Single substitutions in a nanobody against a CheW-like domain-containing protein

The target is a CheW-like domain-containing protein from Paenibacillaceae, and the binder is a nanobody.

Target sequence: MTAPQQIQQLVTFRIETEEFGLPIADVYEIIFVPAITPISQAPKSIVGVINLRGEVIPVVDLRIQFLKEPVKSKKQRIMITRFQERAIGLLVDEVKEVLRIDENSLEPVPDTLVTAQTAYMRAICKMDHRLIVLLHLEHLIDIMEMNSIIREIDHKEENVL
Starting binder sequence: QVQLQESGGGLVQAGGSLRLSCAASGRTFRILIHGWFRQAPGKEREFVAAITRRDGSTYDADSVKGRFAISRDNAKNTVYLQMNSLKPEDTAVYYCAALGLKESDSYDKIEDYWGQGTQVTVSS

In silico complex, binder last:
């Protein structure tokens, strides 16, 4: 007996003119942007932290993470995303849709686009006249954690001679 | 089609209290989050407080923490902002806002809705 074909759902969002998506399972909620507490000496893409329900969540500005010019948006939102017990807030220009797709709509990232700077791209979804870049949430979280580990390793090297 | 209507604004002396209400009416869509924003003359609109649909959690701006409380009555589709210990710097037009899902066959559109605003004036 075969399982029925299931439609996957994406939460889509915009950075400047480009559209991105995350599986709905990775998006815990969408919030209005509260005051963000800056962190001294954080990586440039981390604009600070927020306190939500007593949990301190780092906020990544995806315009900065993707090396784009900052453009203020009136529809700016934070998507609270979780992978297992690890969470980050993603600051985006607009959250657009919950889009139903099937897996046949997903295409691999072309080899010519795979670089260290594009490791966050998981797949490309083509729909009608739209290209939606599916993000790799775990990679985004891992990059943030690796930056913290790299700074910690550099500090230990200075102490050990 | 969907309308947010604020009420409860007015003139109050410093140290006083007001309760704002925001009723949602019109065709239904699913609310993801309700919130309050305010705009004083010559200033940018700023976030005040929000309440989430997921679990009714609230968060607020540092400038109003401990003085304002947002709440929701799901049966009435109404959100409230209790404002205590009011200060002259709280004088502003207060706007109710919502982010909601509008269902369709292939996707659910995420849309912003704003009320027309209600004036709150806090005198010395």
């Amino acid at each position: 007996m075969t399982a029925p074909q299931q439609i996957q759902q994406l939460v889509t969002f915009r950075i400047e003119t480009e559209e991105f998506g995350l599986p709905i399972a990775d998006v815990y909620e969408i919030i209005f942007v509260p005051a963000i507490t800056p962190i001294s000496q954080a990586p440039k893409s981390i604009v600070g932290v927020i306190n939500l329900r007593g949990e301190v969540i780092p906020v990544v500005d995806l315009r900065i993470q993707f090396l784009k010019e900052p453009v203020k948006s009136k529809k700016q939102r934070i998507m609270i995303t979780r992978f297992q017990e690890r969470a980050i807030g993603l600051l985006v220009d607009e959250v657009k849709e919950v889009l139903r797709i099937d897996e046949n709509s997903l295409e691999p990232v072309p080899d010519t686009l795979v670089t260290a700077q594009t490791a966050y791209m998981r797949a490309i979804c083509k729909m009608d006249h739209r290209l939606i870049v599916l993000l790799h949430l775990e990679h985004l979280i891992d990059i943030m954690e690796m930056n913290s580990i790299i700074r910690e390793i550099d500090h230990k090297e200075e102490n050990v001679l | 089609q969907v309308q947010l209507q604020e009420s409860g604004g007015g003139l109050v002396q410093a140290g006083g209290s007001l309760r704002l209400s925001c009723a949602a009416s019109g065709r239904t869509f699913r609310i993801l989050i309700h919130g309050w924003f305010r705009q004083a003359p010559g200033k940018e609109r700023e976030f005040v407080a929000a309440i989430t649909r997921r679990d009714g959690s609230t968060y607020d701006a540092d400038s109003v923490k401990g003085r304002f409380a947002i709440s929701r009555d799901n049966a009435k589709n109404t959100v409230y902002l209790q404002m205590n210990s009011l200060k002259p710097e709280d004088t502003a037009v207060y706007y109710c806002a919502a982010l909601g899902l509008k269902e369709s066959d292939s996707y659910d559109k995420i849309e912003d809705y704003w009320g027309q605003g209600t004036q709150v004036t806090v005198s010395s």

Residues are numbered sequentially along each chain as shown. The structures and binding outcomes reported here are computational estimates from predicted complexes; none has been measured.

Trial 1. Model output for isoleucine 33 to methionine in the starting design: strongly impaired binding to the target. The starting design remains the current lead. Ile33 lies in CDR1 and packs against Ile31 and Phe32 of the target. Met33 is modelled against the same two residues, so the direct contacts do not account for so large a predicted loss. Elsewhere, binder Leu99 gains contact with target Phe32, while binder Asp108 loses its salt bridge with target Arg100. Methionine is also nonpolar, but longer and more flexible, and the site may be sensitive to that difference in shape.

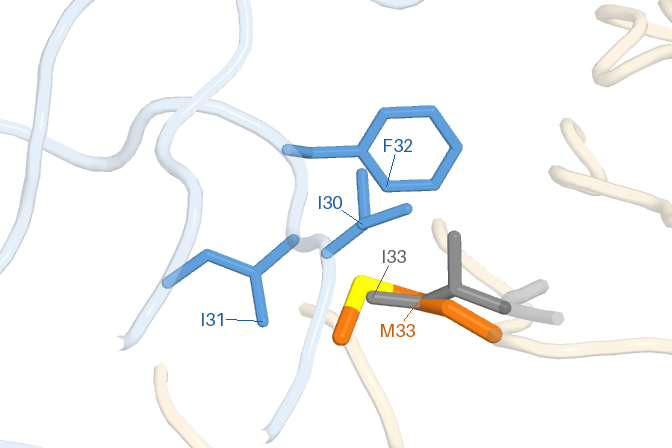
Close-up of isoleucine 33 to methionine with target residues Ile30, Ile31 and Phe32; the old side chain is gray, the new one orange and the target's residues blue. Each close-up shows one of several predicted models, with close polar atoms joined by dashes; a bond that most other predictions lack is treated as absent in the text.

Trial 2. Per the model, tyrosine 59 to lysine probably impairs recognition of the target severely, and the current lead is unchanged. Tyr59, in CDR2, packs against target residues Ile31, Pro34 and Leu52, and its side chain hydrogen-bonds to the backbone of target Phe32. With Lys59 the model returns no reliable placement of the binder, so there are no new contacts to interpret. A plausible reason is that lysine brings a positive charge and no aromatic ring to a largely nonpolar patch.

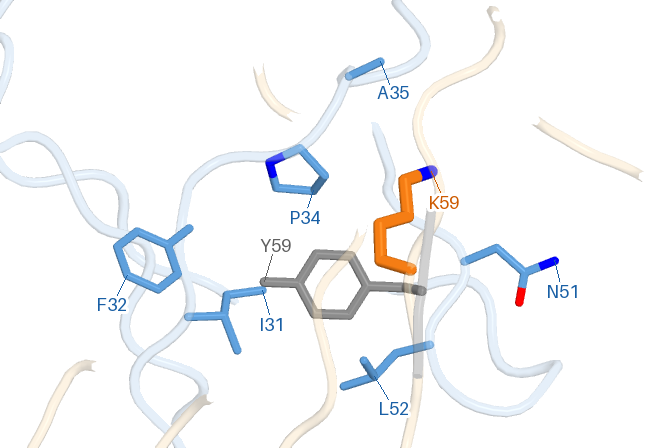
Close-up of tyrosine 59 to lysine with target residues Ile31, Phe32, Pro34, Ala35, Asn51 and Leu52.

Trial 3. Aspartate 108 to tyrosine — predicted call: better. The variant becomes the current lead. Asp108, in CDR3, pairs backbone to backbone with target Val98 and forms a salt bridge with target Arg100. Tyr108 keeps the backbone pairing and gives up the salt bridge, but its side chain now packs against Val98. The backbone hydrogen bond between binder Ser106 and target Arg100 also disappears from the model. The likely inference is that an aromatic side chain beside nonpolar Val98 is worth more here than the charge pair.

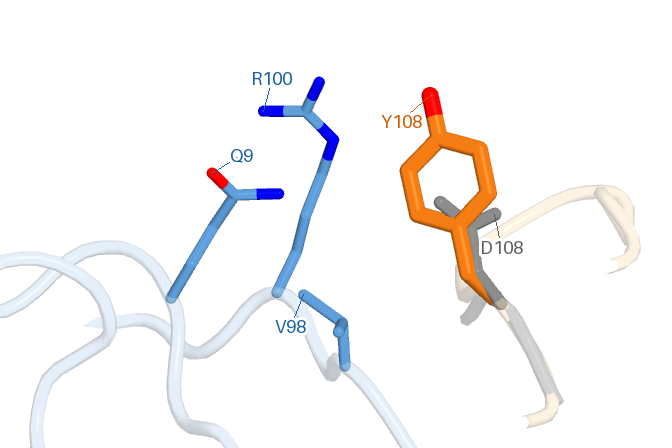
Close-up of aspartate 108 to tyrosine with target residues Gln9, Val98 and Arg100.

Trial 4. What aspartate 112 to asparagine does, in the prediction, is reduce binding sharply. The current lead, carrying Tyr108, stands. Asp112 sits in CDR3 and forms a salt bridge with target Arg77. Asparagine is nearly the same size but has no negative charge, so it cannot maintain that ionic contact. The model no longer places the binder with any assurance, and the new side chain's surroundings cannot be read. Loss of the charge is the probable cause, since little else about the residue changes.

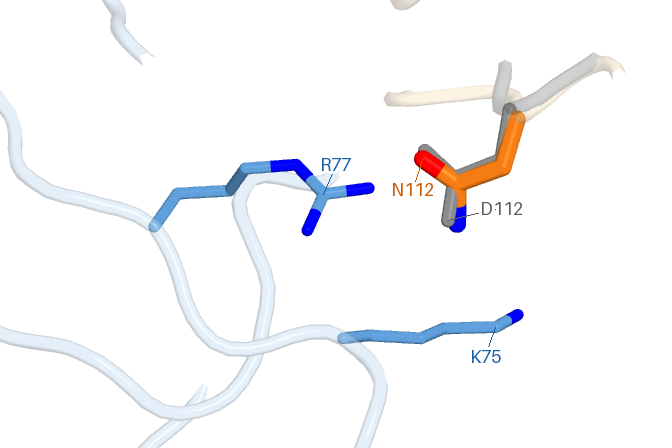
Close-up of aspartate 112 to asparagine, with the variant laid onto the earlier design's pose, and target residues Lys75 and Arg77.

Trial 5. For the tyrosine 107 to glycine variant, the predicted binding affinity improves. This substitution joins Tyr108 in the current lead. Tyr107, in CDR3, packs against target Glu97 and Leu99. Gly107 has no side chain to do so and merely comes near Val98 and Arg100. Two neighbors gain contacts with target Arg100: Asp105 through a hydrogen bond from its backbone, and Ser106 through backbone-to-backbone pairing. Removing the bulky side chain may let this stretch of the loop settle closer to the target, which would offset the lost packing.

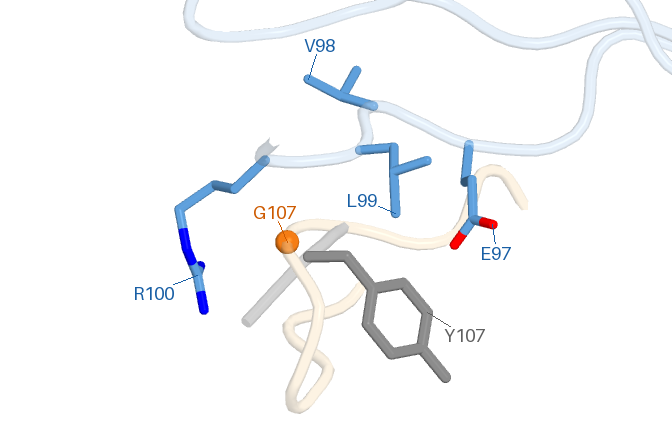
Close-up of tyrosine 107 to glycine with target residues Glu97, Val98, Leu99 and Arg100.

Trial 6. With isoleucine 110 to asparagine in place, the binder plausibly binds the target much worse, according to the model. The current lead is retained. Ile110, in CDR3, packs against target Val95, Lys96 and Glu97 and pairs with Lys96 through the backbone. Asn110 keeps that pairing, and its side chain adds hydrogen bonds to the backbones of Val95 and Lys96, but contact with Glu97 is lost. In CDR2, Arg54 leaves target Glu29 and Asp55 loses its salt bridge with target Arg53, while Ile33, Phe47 and Ala50 pick up nonpolar contacts. The added hydrogen bonds evidently do not compensate in the prediction, perhaps because a polar side chain replaces a nonpolar one.

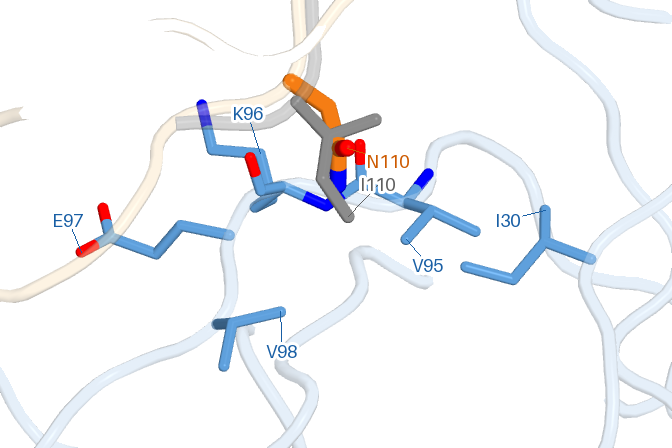
Close-up of isoleucine 110 to asparagine with target residues Ile30, Val95, Lys96, Glu97 and Val98.

Trial 7. Model output for leucine 99 to alanine: impaired binding to the target. The current lead does not change. Leu99, in CDR3, packs against target Ile30, whereas Ala99 only comes near Phe32. Around it, Tyr59 gains contact with target Ile31 and Lys109 with target Glu97, but Glu44 loses its salt bridge with target Lys72, and Asp55 comes close to the like-charged Glu29 of the target. The simplest inference is that alanine is too small to replace leucine's nonpolar contact with Ile30.

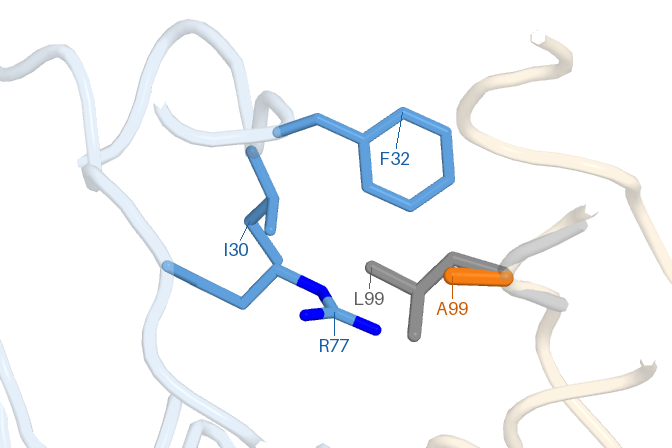
Close-up of leucine 99 to alanine with target residues Ile30, Phe32 and Arg77.

Trial 8. Per the model, serine 106 to isoleucine probably leaves recognition of the target intact, so the current lead is kept. Ser106, in CDR3, contributes a backbone-to-backbone hydrogen bond with target Arg100. Ile106 retains it and adds side-chain packing against target Leu99. Binder Lys109 also gains contact with target Glu97, while the hydrogen bond from the backbone of Asp105 to Arg100 is lost. The main contact at this position comes from the backbone, which may explain why a larger, nonpolar side chain changes so little.

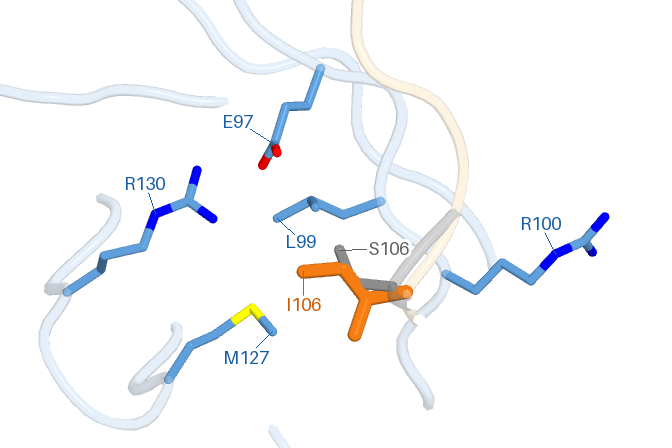
Close-up of serine 106 to isoleucine with target residues Glu97, Leu99, Arg100, Met127 and Arg130.

Trial 9. Alanine 98 to glycine — predicted call: no real difference. The current lead stays in place. Ala98 is at the start of CDR3 and makes only marginal contact with target Phe32; Gly98 does the same. The one change elsewhere is a new contact between binder Tyr59 and target Ile31. Taking away a single methyl group that contributes little to the interface would be expected to matter little.

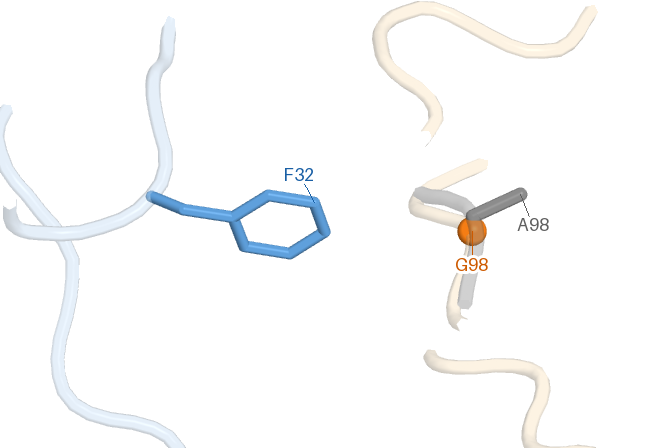
Close-up of alanine 98 to glycine with target residue Phe32.

Trial 10. What serine 104 to threonine does, in the prediction, is leave binding about as it was. The current lead is unaffected. Ser104, in CDR3, lies at the margin of the interface, only just within reach of target Arg100, and Thr104 occupies the same marginal place. Both side chains are small and carry a hydroxyl group, and no other contact shifts, so the flat outcome fits the model.

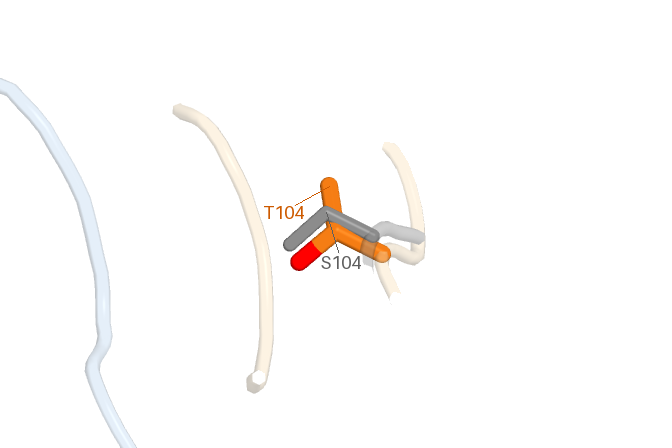
Close-up of serine 104 to threonine, where no target residue is close enough to be drawn.

Trial 11. For the glycine 35 to histidine variant, the predicted binding affinity declines steeply, and the current lead holds. Gly35, in CDR1, only skirts target Phe32. His35 packs against Phe32 and hydrogen-bonds to its backbone, so the position itself gains contacts. Its neighbors pay for them: Ile33 and Phe47 both lose their packing on Phe32, and Glu44 loses its salt bridge with target Lys72. Ala97 and Leu99 gain nonpolar contacts, on Phe32 and Ile31 respectively. Histidine's bulk probably disturbs the arrangement around Phe32.

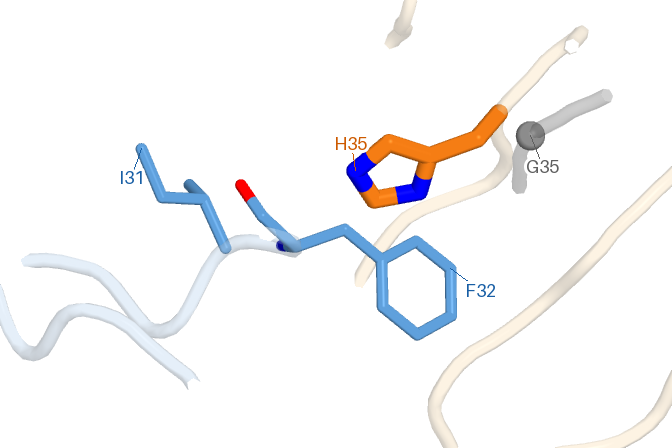
Close-up of glycine 35 to histidine with target residues Ile31 and Phe32.

Trial 12. With arginine 54 to methionine in place, the binder plausibly binds the target about the same, by the model's estimate. The current lead carries on. Arg54, in CDR2, hydrogen-bonds through its side chain to both the backbone and the side chain of target Tyr28, and packs against Tyr28 and Glu29. Met54 keeps only the contact with Glu29. The lost hydrogen bonds therefore appear to contribute little to predicted binding, though the contacts do not show why.

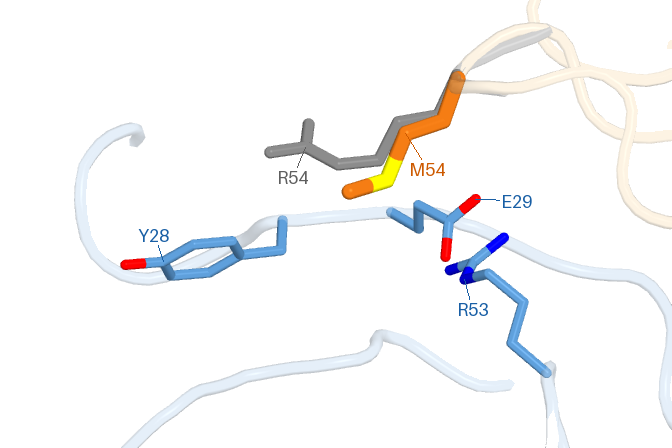
Close-up of arginine 54 to methionine with target residues Tyr28, Glu29 and Arg53.

Trial 13. Model output for serine 57 to threonine: essentially unaltered binding to the target. The current lead is retained. Ser57, in CDR2, hydrogen-bonds to target Arg53 and packs against it, and Thr57 does both. Nearby, Thr52 gains a hydrogen bond to target Glu29, Asp55 comes close to that same acidic residue, and Glu44 loses its salt bridge with target Lys72. Threonine preserves the hydroxyl group and adds only a methyl, which is consistent with the small effect.

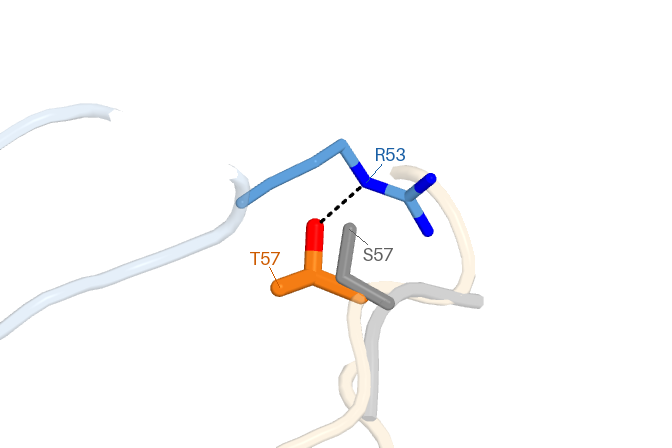
Close-up of serine 57 to threonine with target residue Arg53.

Trial 14. Per the model, leucine 99 to lysine probably impairs recognition of the target severely. The current lead remains. As the contact with target Ile30 shows, Leu99 serves this CDR3 position as a nonpolar side chain. Lys99 leaves the model without a dependable placement of the binder, so its own contacts cannot be described. Lysine is long enough to reach across the interface but ends in a positive charge, which is probably a poor match for a nonpolar neighbor such as Ile30.

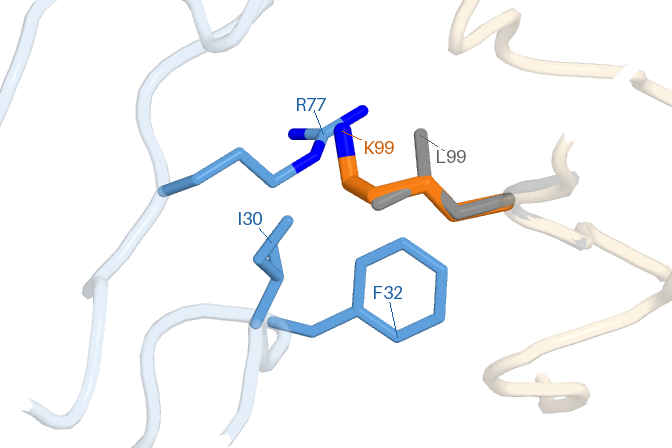
Close-up of leucine 99 to lysine, with the variant laid onto the earlier design's pose, and target residues Ile30, Phe32 and Arg77.

Trial 15. Isoleucine 110 to phenylalanine — predicted call: no clear difference. The current lead is not replaced. Phe110 keeps Ile110's backbone pairing with target Lys96 and its packing on Val95, Lys96 and Glu97, and extends to Val11, Ile30 and Val98. In CDR2, Arg54 loses contact with target Glu29, and Asp55 loses both packing and its salt bridge with target Arg53. The same CDR2 losses accompany asparagine at this position, so they do not by themselves explain that variant's steep predicted decline. Phenylalanine, like isoleucine, is nonpolar, which probably suits this site.

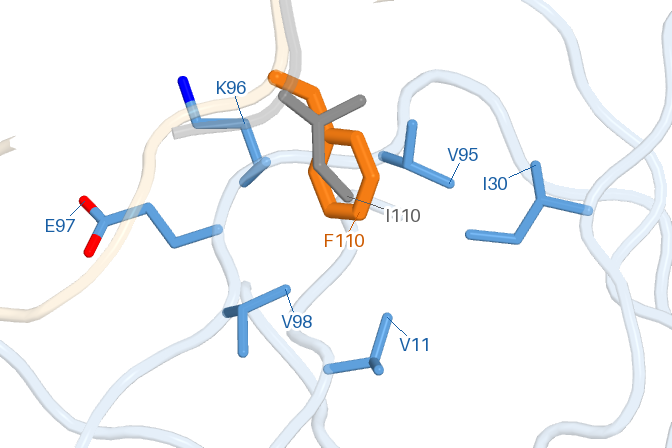
Close-up of isoleucine 110 to phenylalanine with target residues Val11, Ile30, Val95, Lys96, Glu97 and Val98.

Trial 16. What serine 106 to asparagine does, in the prediction, is leave binding much as it was, and the current lead stands. Asn106 preserves the backbone-to-backbone hydrogen bond with target Arg100 and packs against target Leu99, while the hydrogen bond from the backbone of Asp105 to Arg100 disappears. Isoleucine at this position shows the same pattern. Polar or nonpolar, the side chain seems to matter less than the backbone contact, which survives in both.

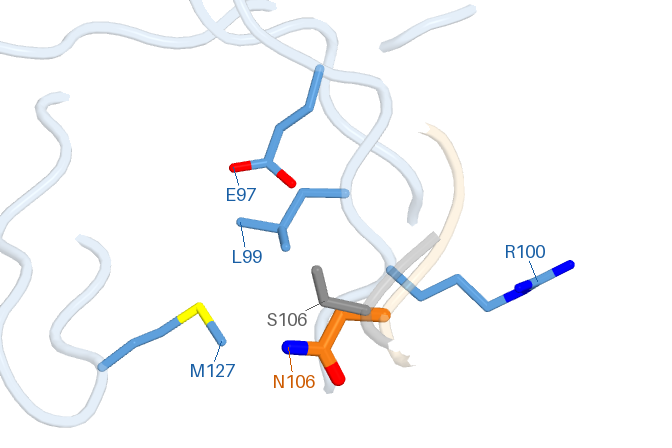
Close-up of serine 106 to asparagine with target residues Glu97, Leu99, Arg100 and Met127.

The best design overall is the lead set in trial 5, which differs from the starting binder by aspartate 108 to tyrosine and tyrosine 107 to glycine. It is predicted to bind better than the start.

Final binder sequence: QVQLQESGGGLVQAGGSLRLSCAASGRTFRILIHGWFRQAPGKEREFVAAITRRDGSTYDADSVKGRFAISRDNAKNTVYLQMNSLKPEDTAVYYCAALGLKESDSGYKIEDYWGQGTQVTVSS

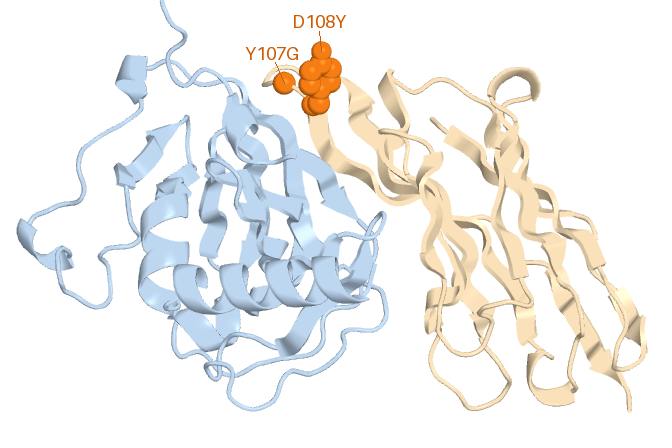
The whole final complex, with the target in pale blue, the binder in pale orange and the side chains that differ from the start as orange spheres.

What this target wants from a binder

The predictions favor a nonpolar core around target residues Ile30, Ile31 and Phe32, bordered by well-placed charge. Tyr59 is best kept: lysine there is predicted to be very costly. Position 99 favors a nonpolar side chain of leucine's size, since alanine is predicted to be worse and lysine far worse. Position 110 accepts isoleucine or phenylalanine but not asparagine, which points to a nonpolar requirement against Val95 and Lys96. Ile33 is also best left alone, although the contacts do not explain why methionine fares so badly. Gly35 should stay small, because histidine beside Phe32 is predicted to be strongly unfavorable even though it gains contacts of its own.

At the other edge, Asp112 should keep its negative charge opposite target Arg77. Charge is not favored everywhere, however: at position 108, tyrosine against Val98 is predicted to outperform an aspartate paired with Arg100. Next to it, glycine is favored over tyrosine at position 107, a result seen only with Tyr108 already present.

Positions 54, 57, 98, 104 and 106 tolerate the substitutions tried, so they offer room for changes made for other reasons, but little predicted gain. The broader caution is that added contacts alone are a weak guide: new hydrogen bonds do not rescue asparagine 110 or histidine 35, and lost ones do not noticeably harm methionine 54.